Researcher: The target is a bacterial amidohydrolase-related domain-containing protein.

Target sequence: MRAIAERWPIKGFTHYLKQEDDGWLTSDEGAAFFQVAADLGLIASIAGGPQHEPALRQVAERFPSVPILRHHLAGVRAYEPPPHEGLRQVLASVKVPNIYIKFSGFHYCSSVPWGFPYSDTHWVLQALYETYGPYRMCWGSDYPVVRKAMTYQHALEAFRTHCTFVPEQDKTWILGRTLGGLLEKARPIA

Starting minibinder sequence: QPVKYGQFSPDGSLILVMEDGDVLIYPPDIKVTVLSLEPDGQILRITVEAEGEIFTFERNIDDLQ

The two are predicted to dock like this:
Amino acid sequence: MRAIAERWPIKGFTHYLKQEDDGWLTSDEGAAFFQVAADLGLIASIAGGPQHEPALRQVAERFPSVPILRHHLAGVRAYEPPPHEGLRQVLASVKVPNIYIKFSGFHYCSSVPWGFPYSDTHWVLQALYETYGPYRMCWGSDYPVVRKAMTYQHALEAFRTHCTFVPEQDKTWILGRTLGGLLEKARPIA
Amino acid sequence: QPVKYGQFSPDGSLILVMEDGDVLIYPPDIKVTVLSLEPDGQILRITVEAEGEIFTFERNIDDLQ
């Protein structure tokens, strides 16, 4: 990562966690990985389920200069049964100010992945929005992977038109301004 | 005790996000008593009791299902 980042102007990276929390995030190797991200001023987009939130909070607290963007609602599922432990973990991460929610992948959150506009997810989406606020959230289309499930316009309108609990001013932030601000702060690598 | 956000999920769980960021989830098998519902325009102020604790939170009526 460091050698590639030092040669090319990059602003961030995506890292995919294993299903199981195997302790890597809090290991010496994981710490070295995130230290490089901090040294280079990178944004970390982290894919993985809510089971990783306790470790990710520790990483975020240790490296407060690294924005950690939790991919696809941090893996929350609207069909998770009580006591909704996954949702609880993701909501609890609000306490760590450099953790952000990527407001994307609603079809992964839904029990009906073909069921645009995924209204079954809206109670979760509202909980996340009301907890984190627009300045802690970034929309994304998941392009080009999203084409396996819907058009880009469907992905956009699932948020823009159908998340009626989000005021229009806040939609402007979630759709672009929040990520734009993070990208302006990220240091390009010469 | 100050609540930032509260809702009842579709399965009847009470979801509470506290102003300090603590999260409480009362699944449907925990008895929750609605003590009052106080409308004020489009805002509904909801007071509940769960396991001996009292919580008050607000919902926009237009957002309720």
């Amino acid at each position: 990562m460091r050698a590639i980042a030092e040669r090319w102007p990059i602003k961030g990276f995506t890292h995919y966690l294993k299903q199981e929390d195997d302790g890597w995030l809090t290991s010496d190797e994981g710490a070295a990985f995130f230290q490089v991200a901090a040294d280079l001023g990178l944004i970390a987009s982290i894919a993985g389920g809510p089971q990783h939130e306790p470790a990710l909070r520790q990483v975020a607290e240790r490296f407060p200069s690294v924005p950690i963007l939790r991919h696809h609602l941090a893996g929350v599922r609207a069909y998770e049964p009580p006591p909704h432990e996954g949702l609880r973990q993701v909501l609890a991460s609000v306490k760590v100010p450099n953790i952000y929610i990527k407001f994307s992948g609603f079809h992964y959150c839904s029990s009906v992945p073909w069921g645009f506009p995924y209204s079954d997810t809206h109670w979760v989406l509202q909980a996340l929005y009301e907890t984190y606020g627009p300045y802690r959230m970034c929309w994304g289309s998941d392009y080009p992977v999203v084409r396996k499930a819907m058009t880009y316009q469907h992905a956009l309108e699932a948020f823009r038109t159908h998340c009626t609990f989000v005021p229009e001013q806040d939609k402007t932030w979630i759709l672009g301004r929040t990520l734009g601000g993070l990208l302006e702060k990220a240091r390009p690598i010469a | 005790q100050p609540v930032k956000y509260g809702q009842f999920s579709p399965d009847g769980s009470l979801i509470l996000v506290m102003e300090d960021g603590d999260v409480l989830i009362y699944p449907p098998d925990i008895k929750v008593t609605v003590l009052s519902l106080e409308p004020d325009g489009q805002i509904l102020r909801i007071t509940v009791e769960a396991e001996g604790e009292i919580f008050t939170f607000e919902r926009n009526i237009d957002d309720l299902q």

Modeller: All structures and outcomes here are computed, and none is measured by experiment.

Researcher: The first mutant combines P2R in a binder loop with V34I in strand 4. Neither original residue has a steady contact with the target. What happens?

Modeller: Predicted binding is much weaker than for the starting design, and no reliable binding arrangement emerges. The contacts do not explain the loss. The start remains the running best.

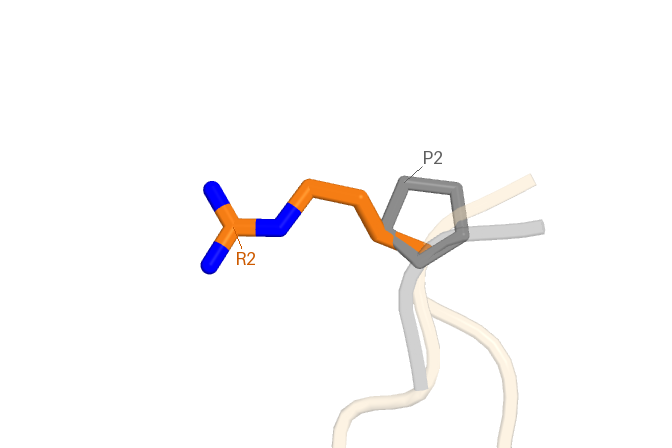
P2R overlaid on the earlier pose, with the old side chain gray and the new one orange; target residues, blue in other close-ups, are too distant to appear. Dashes in these pictures mark polar contacts in a single prediction; some don't hold up in repeat predictions, and the text doesn't count them.

Researcher: What about P10W with G21Y? The binder's loop residue P10 rests against target W123, while G21 in strand 3 grazes target A92 and V94.

Modeller: This mutant is far inferior by the score, and its placement is uncertain. Both edits put large aromatic rings in place of compact residues, so crowding at either site is plausible.

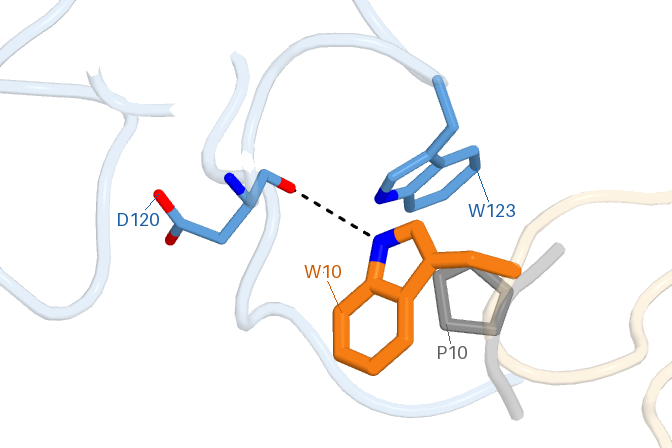
Binder edit P10W with target D120 and W123.

Researcher: D20E lengthens a loop aspartate that just brushes target K95. How does it fare?

Modeller: Predicted affinity is much lower, with no dependable model of the complex. The charge is conserved, so the loop may depend on aspartate's shorter shape. Its faint target contact explains little.

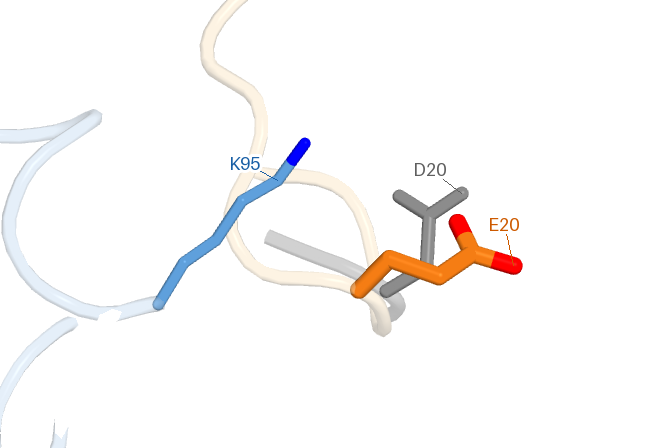
Binder edit D20E, overlaid on the earlier pose, with target K95.

Researcher: Take Y5A, Q7D and D63N together. In strand 1, Y5 lies against target A127 and E130, and Q7 touches target W123 and hydrogen-bonds to its backbone. Loop residue D63 hydrogen-bonds to target Q126.

Modeller: Predicted binding is greatly reduced, and the new contacts cannot be assigned. Removing the tyrosine ring or putting a charge beside W123 could spoil the fit to this target helix, but the edits cannot be separated.

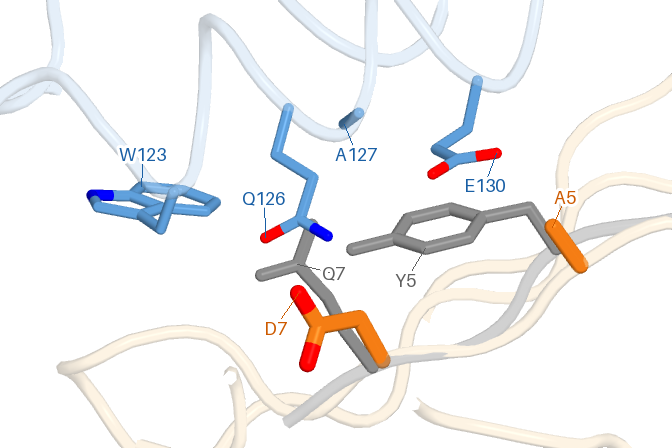
Binder edits Y5A and Q7D on the earlier pose, with target W123, Q126, A127 and E130.

Researcher: And G21W, P28I and D63S? G21 skims target A92 and V94, loop residue P28 leans on target P82, and D63 has its bond to Q126.

Modeller: The mutant is far inferior by the score and has no trustworthy placement. Position 21 may lack room for a ring, though losing a rigid proline or the aspartate could also matter.

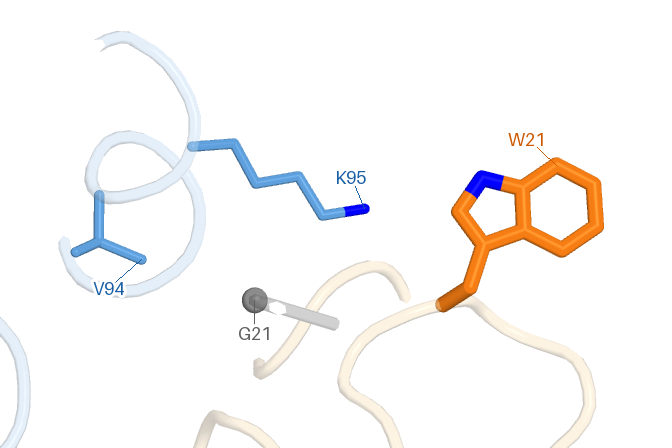
Binder edit G21W on the earlier pose, with target V94 and K95.

Researcher: Q7M replaces the glutamine bonded to target W123. It comes with L37E in strand 4 and T56E in strand 6, both at sites without lasting target contacts.

Modeller: Predicted binding is weaker, and the binding geometry is unresolved. Methionine cannot keep the side-chain hydrogen bond, and glutamate generally suits strands less well than leucine or threonine. Any of these could contribute.

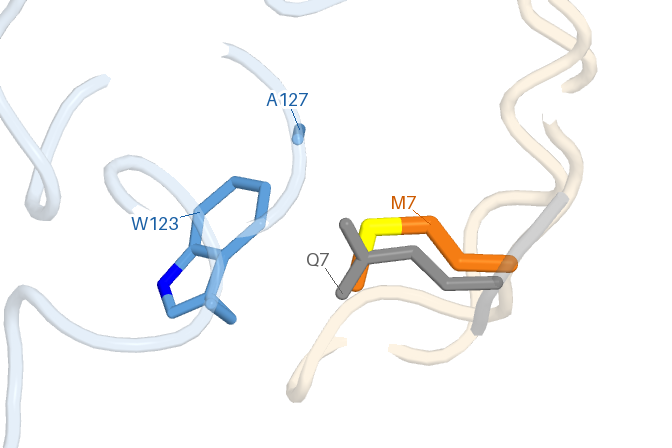
Binder edit Q7M with target W123 and A127.

Researcher: What does Y5L do alone, replacing the ring against target A127 and E130?

Modeller: Predicted affinity is lower, with no convincing bound arrangement. In this sequence, the smaller leucine may not make up for the ring's packing. The running best is still the start.

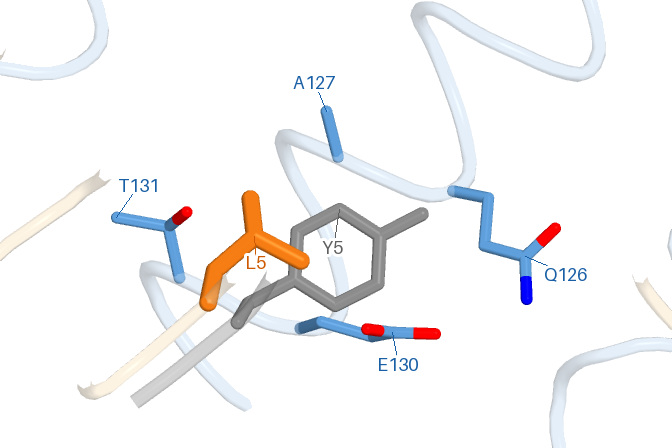
Binder edit Y5L with target Q126, A127, E130 and T131.

Researcher: Now consider P2R, Q7M and S36K. Only Q7 has a steady target partner, W123; P2 and the strand 4 residue S36 have none.

Modeller: Predicted binding is improved, and this becomes the running best. M7 lies against W123 without the hydrogen bond, and binder I15 now meets that ring too. R2 and K36 make no stable target contact. Nonpolar packing around the tryptophan is a plausible reason, but no edit is isolated, and both P2R and Q7M also occur in inferior mutants.

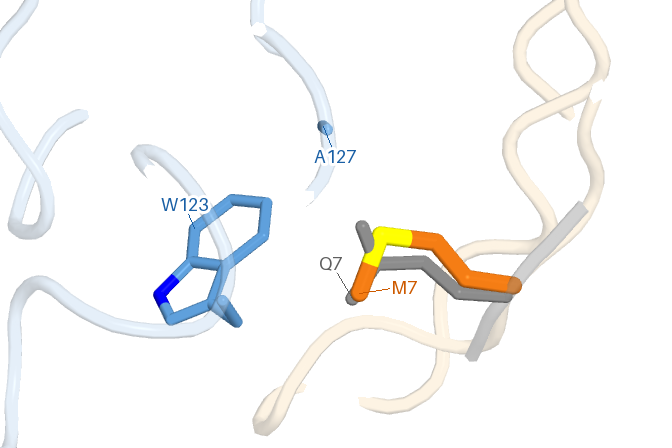
Binder edit Q7M beside target W123 and A127.

Researcher: On that background, what about P39V? This strand 4 proline has no regular contact with the target.

Modeller: Predicted binding is much weaker, and the binder cannot be placed reliably. Interface contacts offer no explanation; the proline may help shape the binder itself.

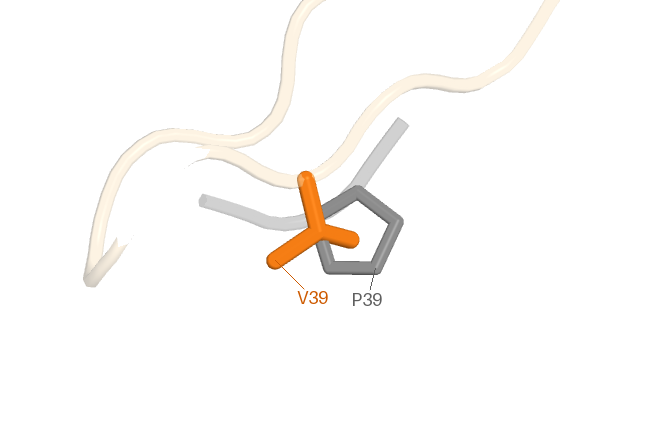
Binder edit P39V, with no target residue near enough to draw.

Researcher: How about K4R with D20P? K4 in strand 1 touches target T131 and hydrogen-bonds to its backbone, while D20 only just reaches target K95.

Modeller: The pair is far inferior by the score, leaving the complex uncertain. Arginine's broader tip might not fit where lysine does, or proline might distort the loop. Position 20 is already sensitive to the milder D20E.

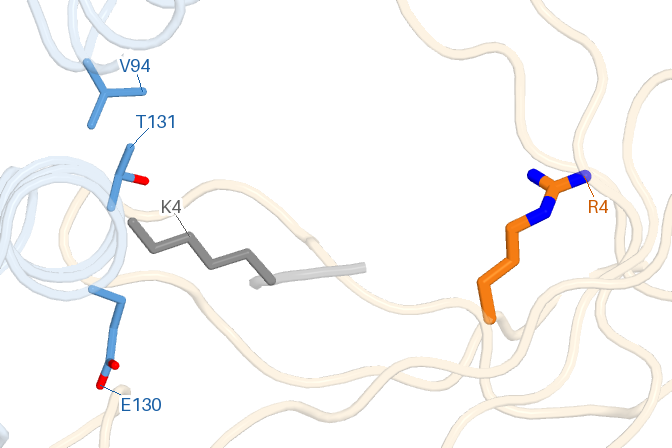
Binder edit K4R on the earlier pose, with target V94, E130 and T131.

Researcher: I25T changes a strand 3 residue that sits against target H84 and R88. What follows?

Modeller: Predicted binding is reduced. T25 keeps the R88 contact and forms a hydrogen bond to the backbone of target P83, but loses the packing on H84. The new bond apparently does not repay the loss of isoleucine's larger nonpolar surface.

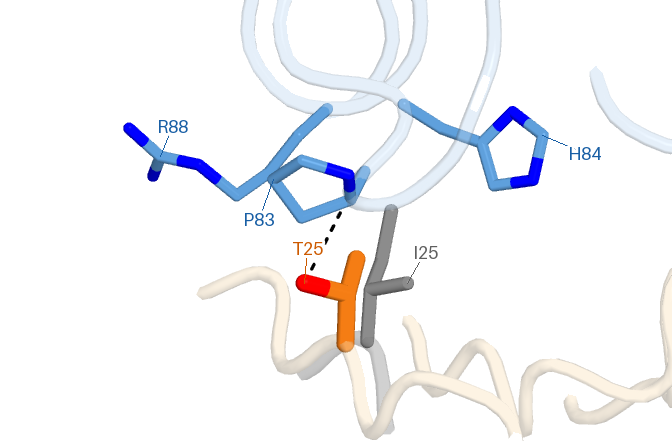
Binder edit I25T with target P83, H84 and R88.

Researcher: And P10F alone, at the loop proline touching target W123?

Modeller: Predicted affinity is much lower, with no credible placement. Together with the P10W mutant, this suggests the loop needs proline's compactness or rigidity more than an aromatic partner for W123.

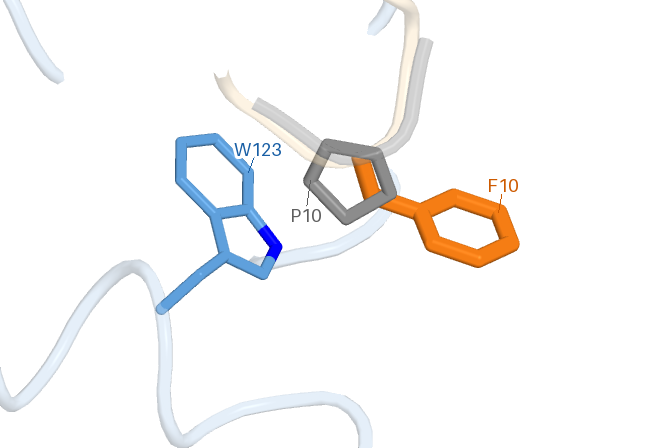
Binder edit P10F on the earlier pose, with target W123.

Researcher: Suppose Y5L comes with I46V. Y5 contacts target A127 and E130, and I46 in strand 5 has no steady target partner.

Modeller: Predicted binding is stronger, so both edits join the running best. L5 keeps the contacts with A127 and E130, and binder R59 gains a salt bridge to E130. Leucine may leave room for that pairing. Since Y5L alone is inferior in the starting sequence, any benefit seems to depend on I46V or the edits already adopted.

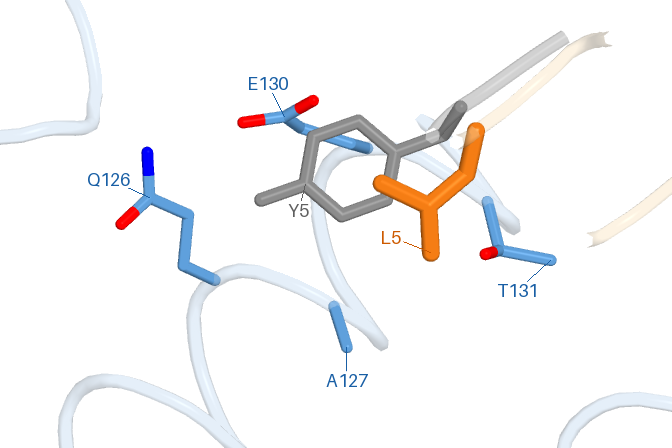
Binder edit Y5L beside target Q126, A127, E130 and T131.

Researcher: What of D20Q with G21L? D20 lightly touches target K95, and G21 now grazes target A92, V94 and K95.

Modeller: Predicted binding is sharply reduced, and no new contacts can be trusted. Every mutant altering position 20 or 21 fares similarly. Aspartate and glycine often support tight turns, which may matter here, although G21 is never changed alone.

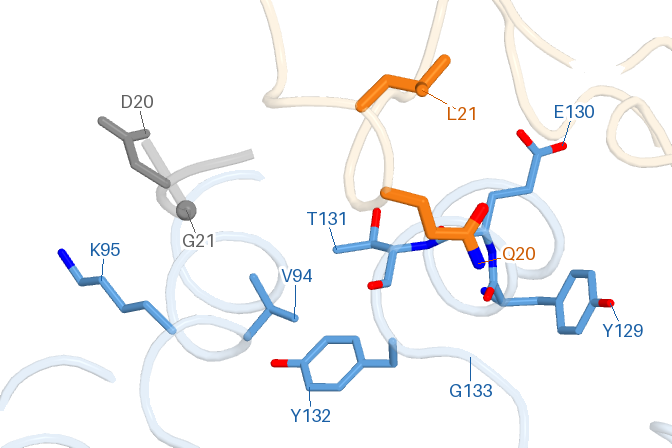
Binder edits D20Q and G21L on the earlier pose, with target residues including V94, K95 and T131.

Researcher: Consider L5M with R59N. L5 rests on target A127 and E130, and R59 in strand 6 forms the salt bridge to E130.

Modeller: This mutant is inferior by the score. M5 keeps leucine's partners and also reaches target L91, but N59 scarcely meets E130, and binder K4 loses its hydrogen bond to target T131. The lost polar interactions probably outweigh the added packing.

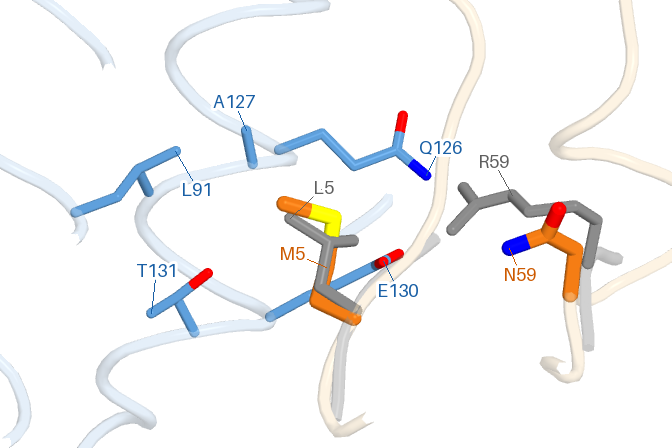
Binder edits L5M and R59N with target L91, Q126, A127, E130 and T131.

Researcher: S9A removes a hydroxyl from a strand 1 residue lying against target W123. What is the result?

Modeller: Predicted affinity is higher, and S9A is carried into the running best. A9 still contacts W123. This edit stands alone, so the gain belongs to it, probably because a methyl group suits the ring better than a hydroxyl that is costly to shield from water.

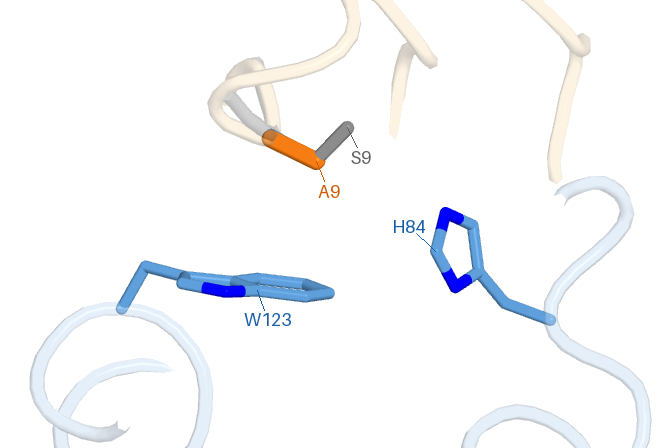
Binder edit S9A with target H84 and W123.

Researcher: What about the loop edits P27E and D63N? P27 brushes target P82 and P83. D63 hydrogen-bonds to target Q126 and sits near the similarly charged target E130.

Modeller: Predicted binding is weaker. E27 lies more closely against P82 and P83, while N63 makes a backbone hydrogen bond to Q126 and touches target F165. The like-charge pairing is gone too, so these contacts do not explain the loss. Replacing proline might loosen the loop.

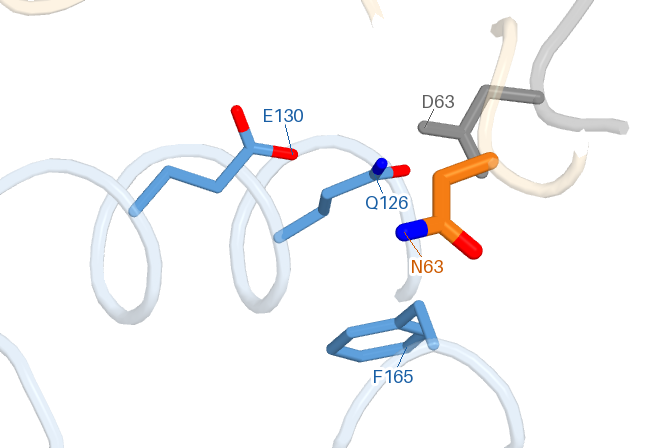
Binder edit D63N with target Q126, E130 and F165.

Researcher: L5Y and M7Q restore the starting residues at those sites. L5 currently touches target A127 and E130, and M7 touches target W123 and A127.

Modeller: The mutant is inferior to the running best by the score. Y5 and Q7 recover their original contacts, including the bond to W123's backbone. Binder D22 gains a salt bridge to target K95, while binder R59 hydrogen-bonds to target Q126 and binder D63 presses against it. However, binder V17 loses its packing on target L91, and the R59 bridge to E130 disappears. That bridge and nonpolar packing seem worth more than the regained bonds, though the two edits are not separated.

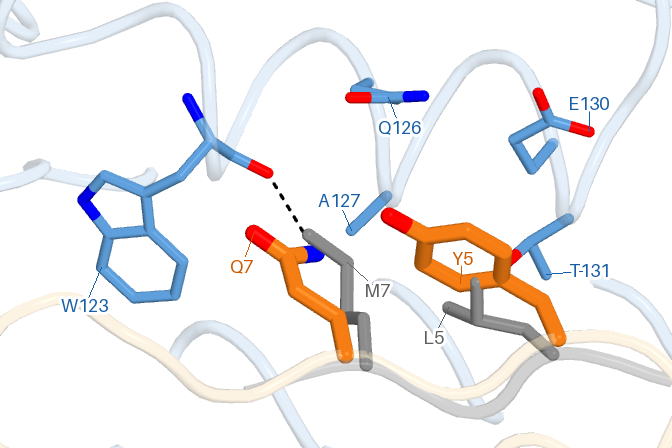
Binder edits L5Y and M7Q with target W123, Q126, A127, E130 and T131.

Researcher: Which design is best overall?

Modeller: The one carrying P2R, Y5L, Q7M, S9A, S36K and I46V. Its predicted binding is much stronger than the start's, and its interface is modelled with confidence.

Final sequence: QRVKLGMFAPDGSLILVMEDGDVLIYPPDIKVTVLKLEPDGQILRVTVEAEGEIFTFERNIDDLQ

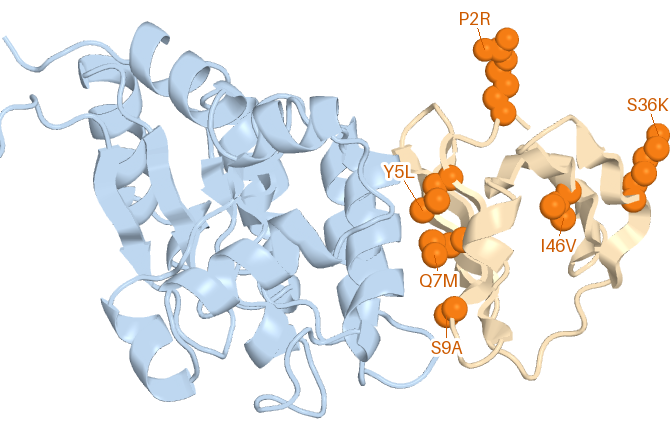
The final complex, with the target pale blue, the binder pale orange and side chains that differ from the start as orange spheres.

Researcher: What does this target want from a binder?

Modeller: The predictions favor nonpolar side chains around target W123, supplied by binder M7, A9, P10 and I15. The clearest evidence is for alanine over serine at 9 and proline over phenylalanine at 10. Along the same target helix, binder L5 covers A127 and E130, the positive R59 pairs with E130, and K4 and D63 hydrogen-bond to the T131 backbone and Q126 respectively. L5 and M7 are favored only in certain combinations.

Aliphatic binder residues V17, V23 and I25 cover the target patch spanning H84, R88, L91 and A92, with isoleucine preferred to threonine at 25. Binder D11 hydrogen-bonds to target H84 and joins binder P28 against target P82.

The predictions argue against aromatic residues at binder position 10 and against even the conservative D20E. Less directly, they disfavor bulk at 21 and losing the charge at 59. They also favor keeping P39, even though it has no steady contact with the target.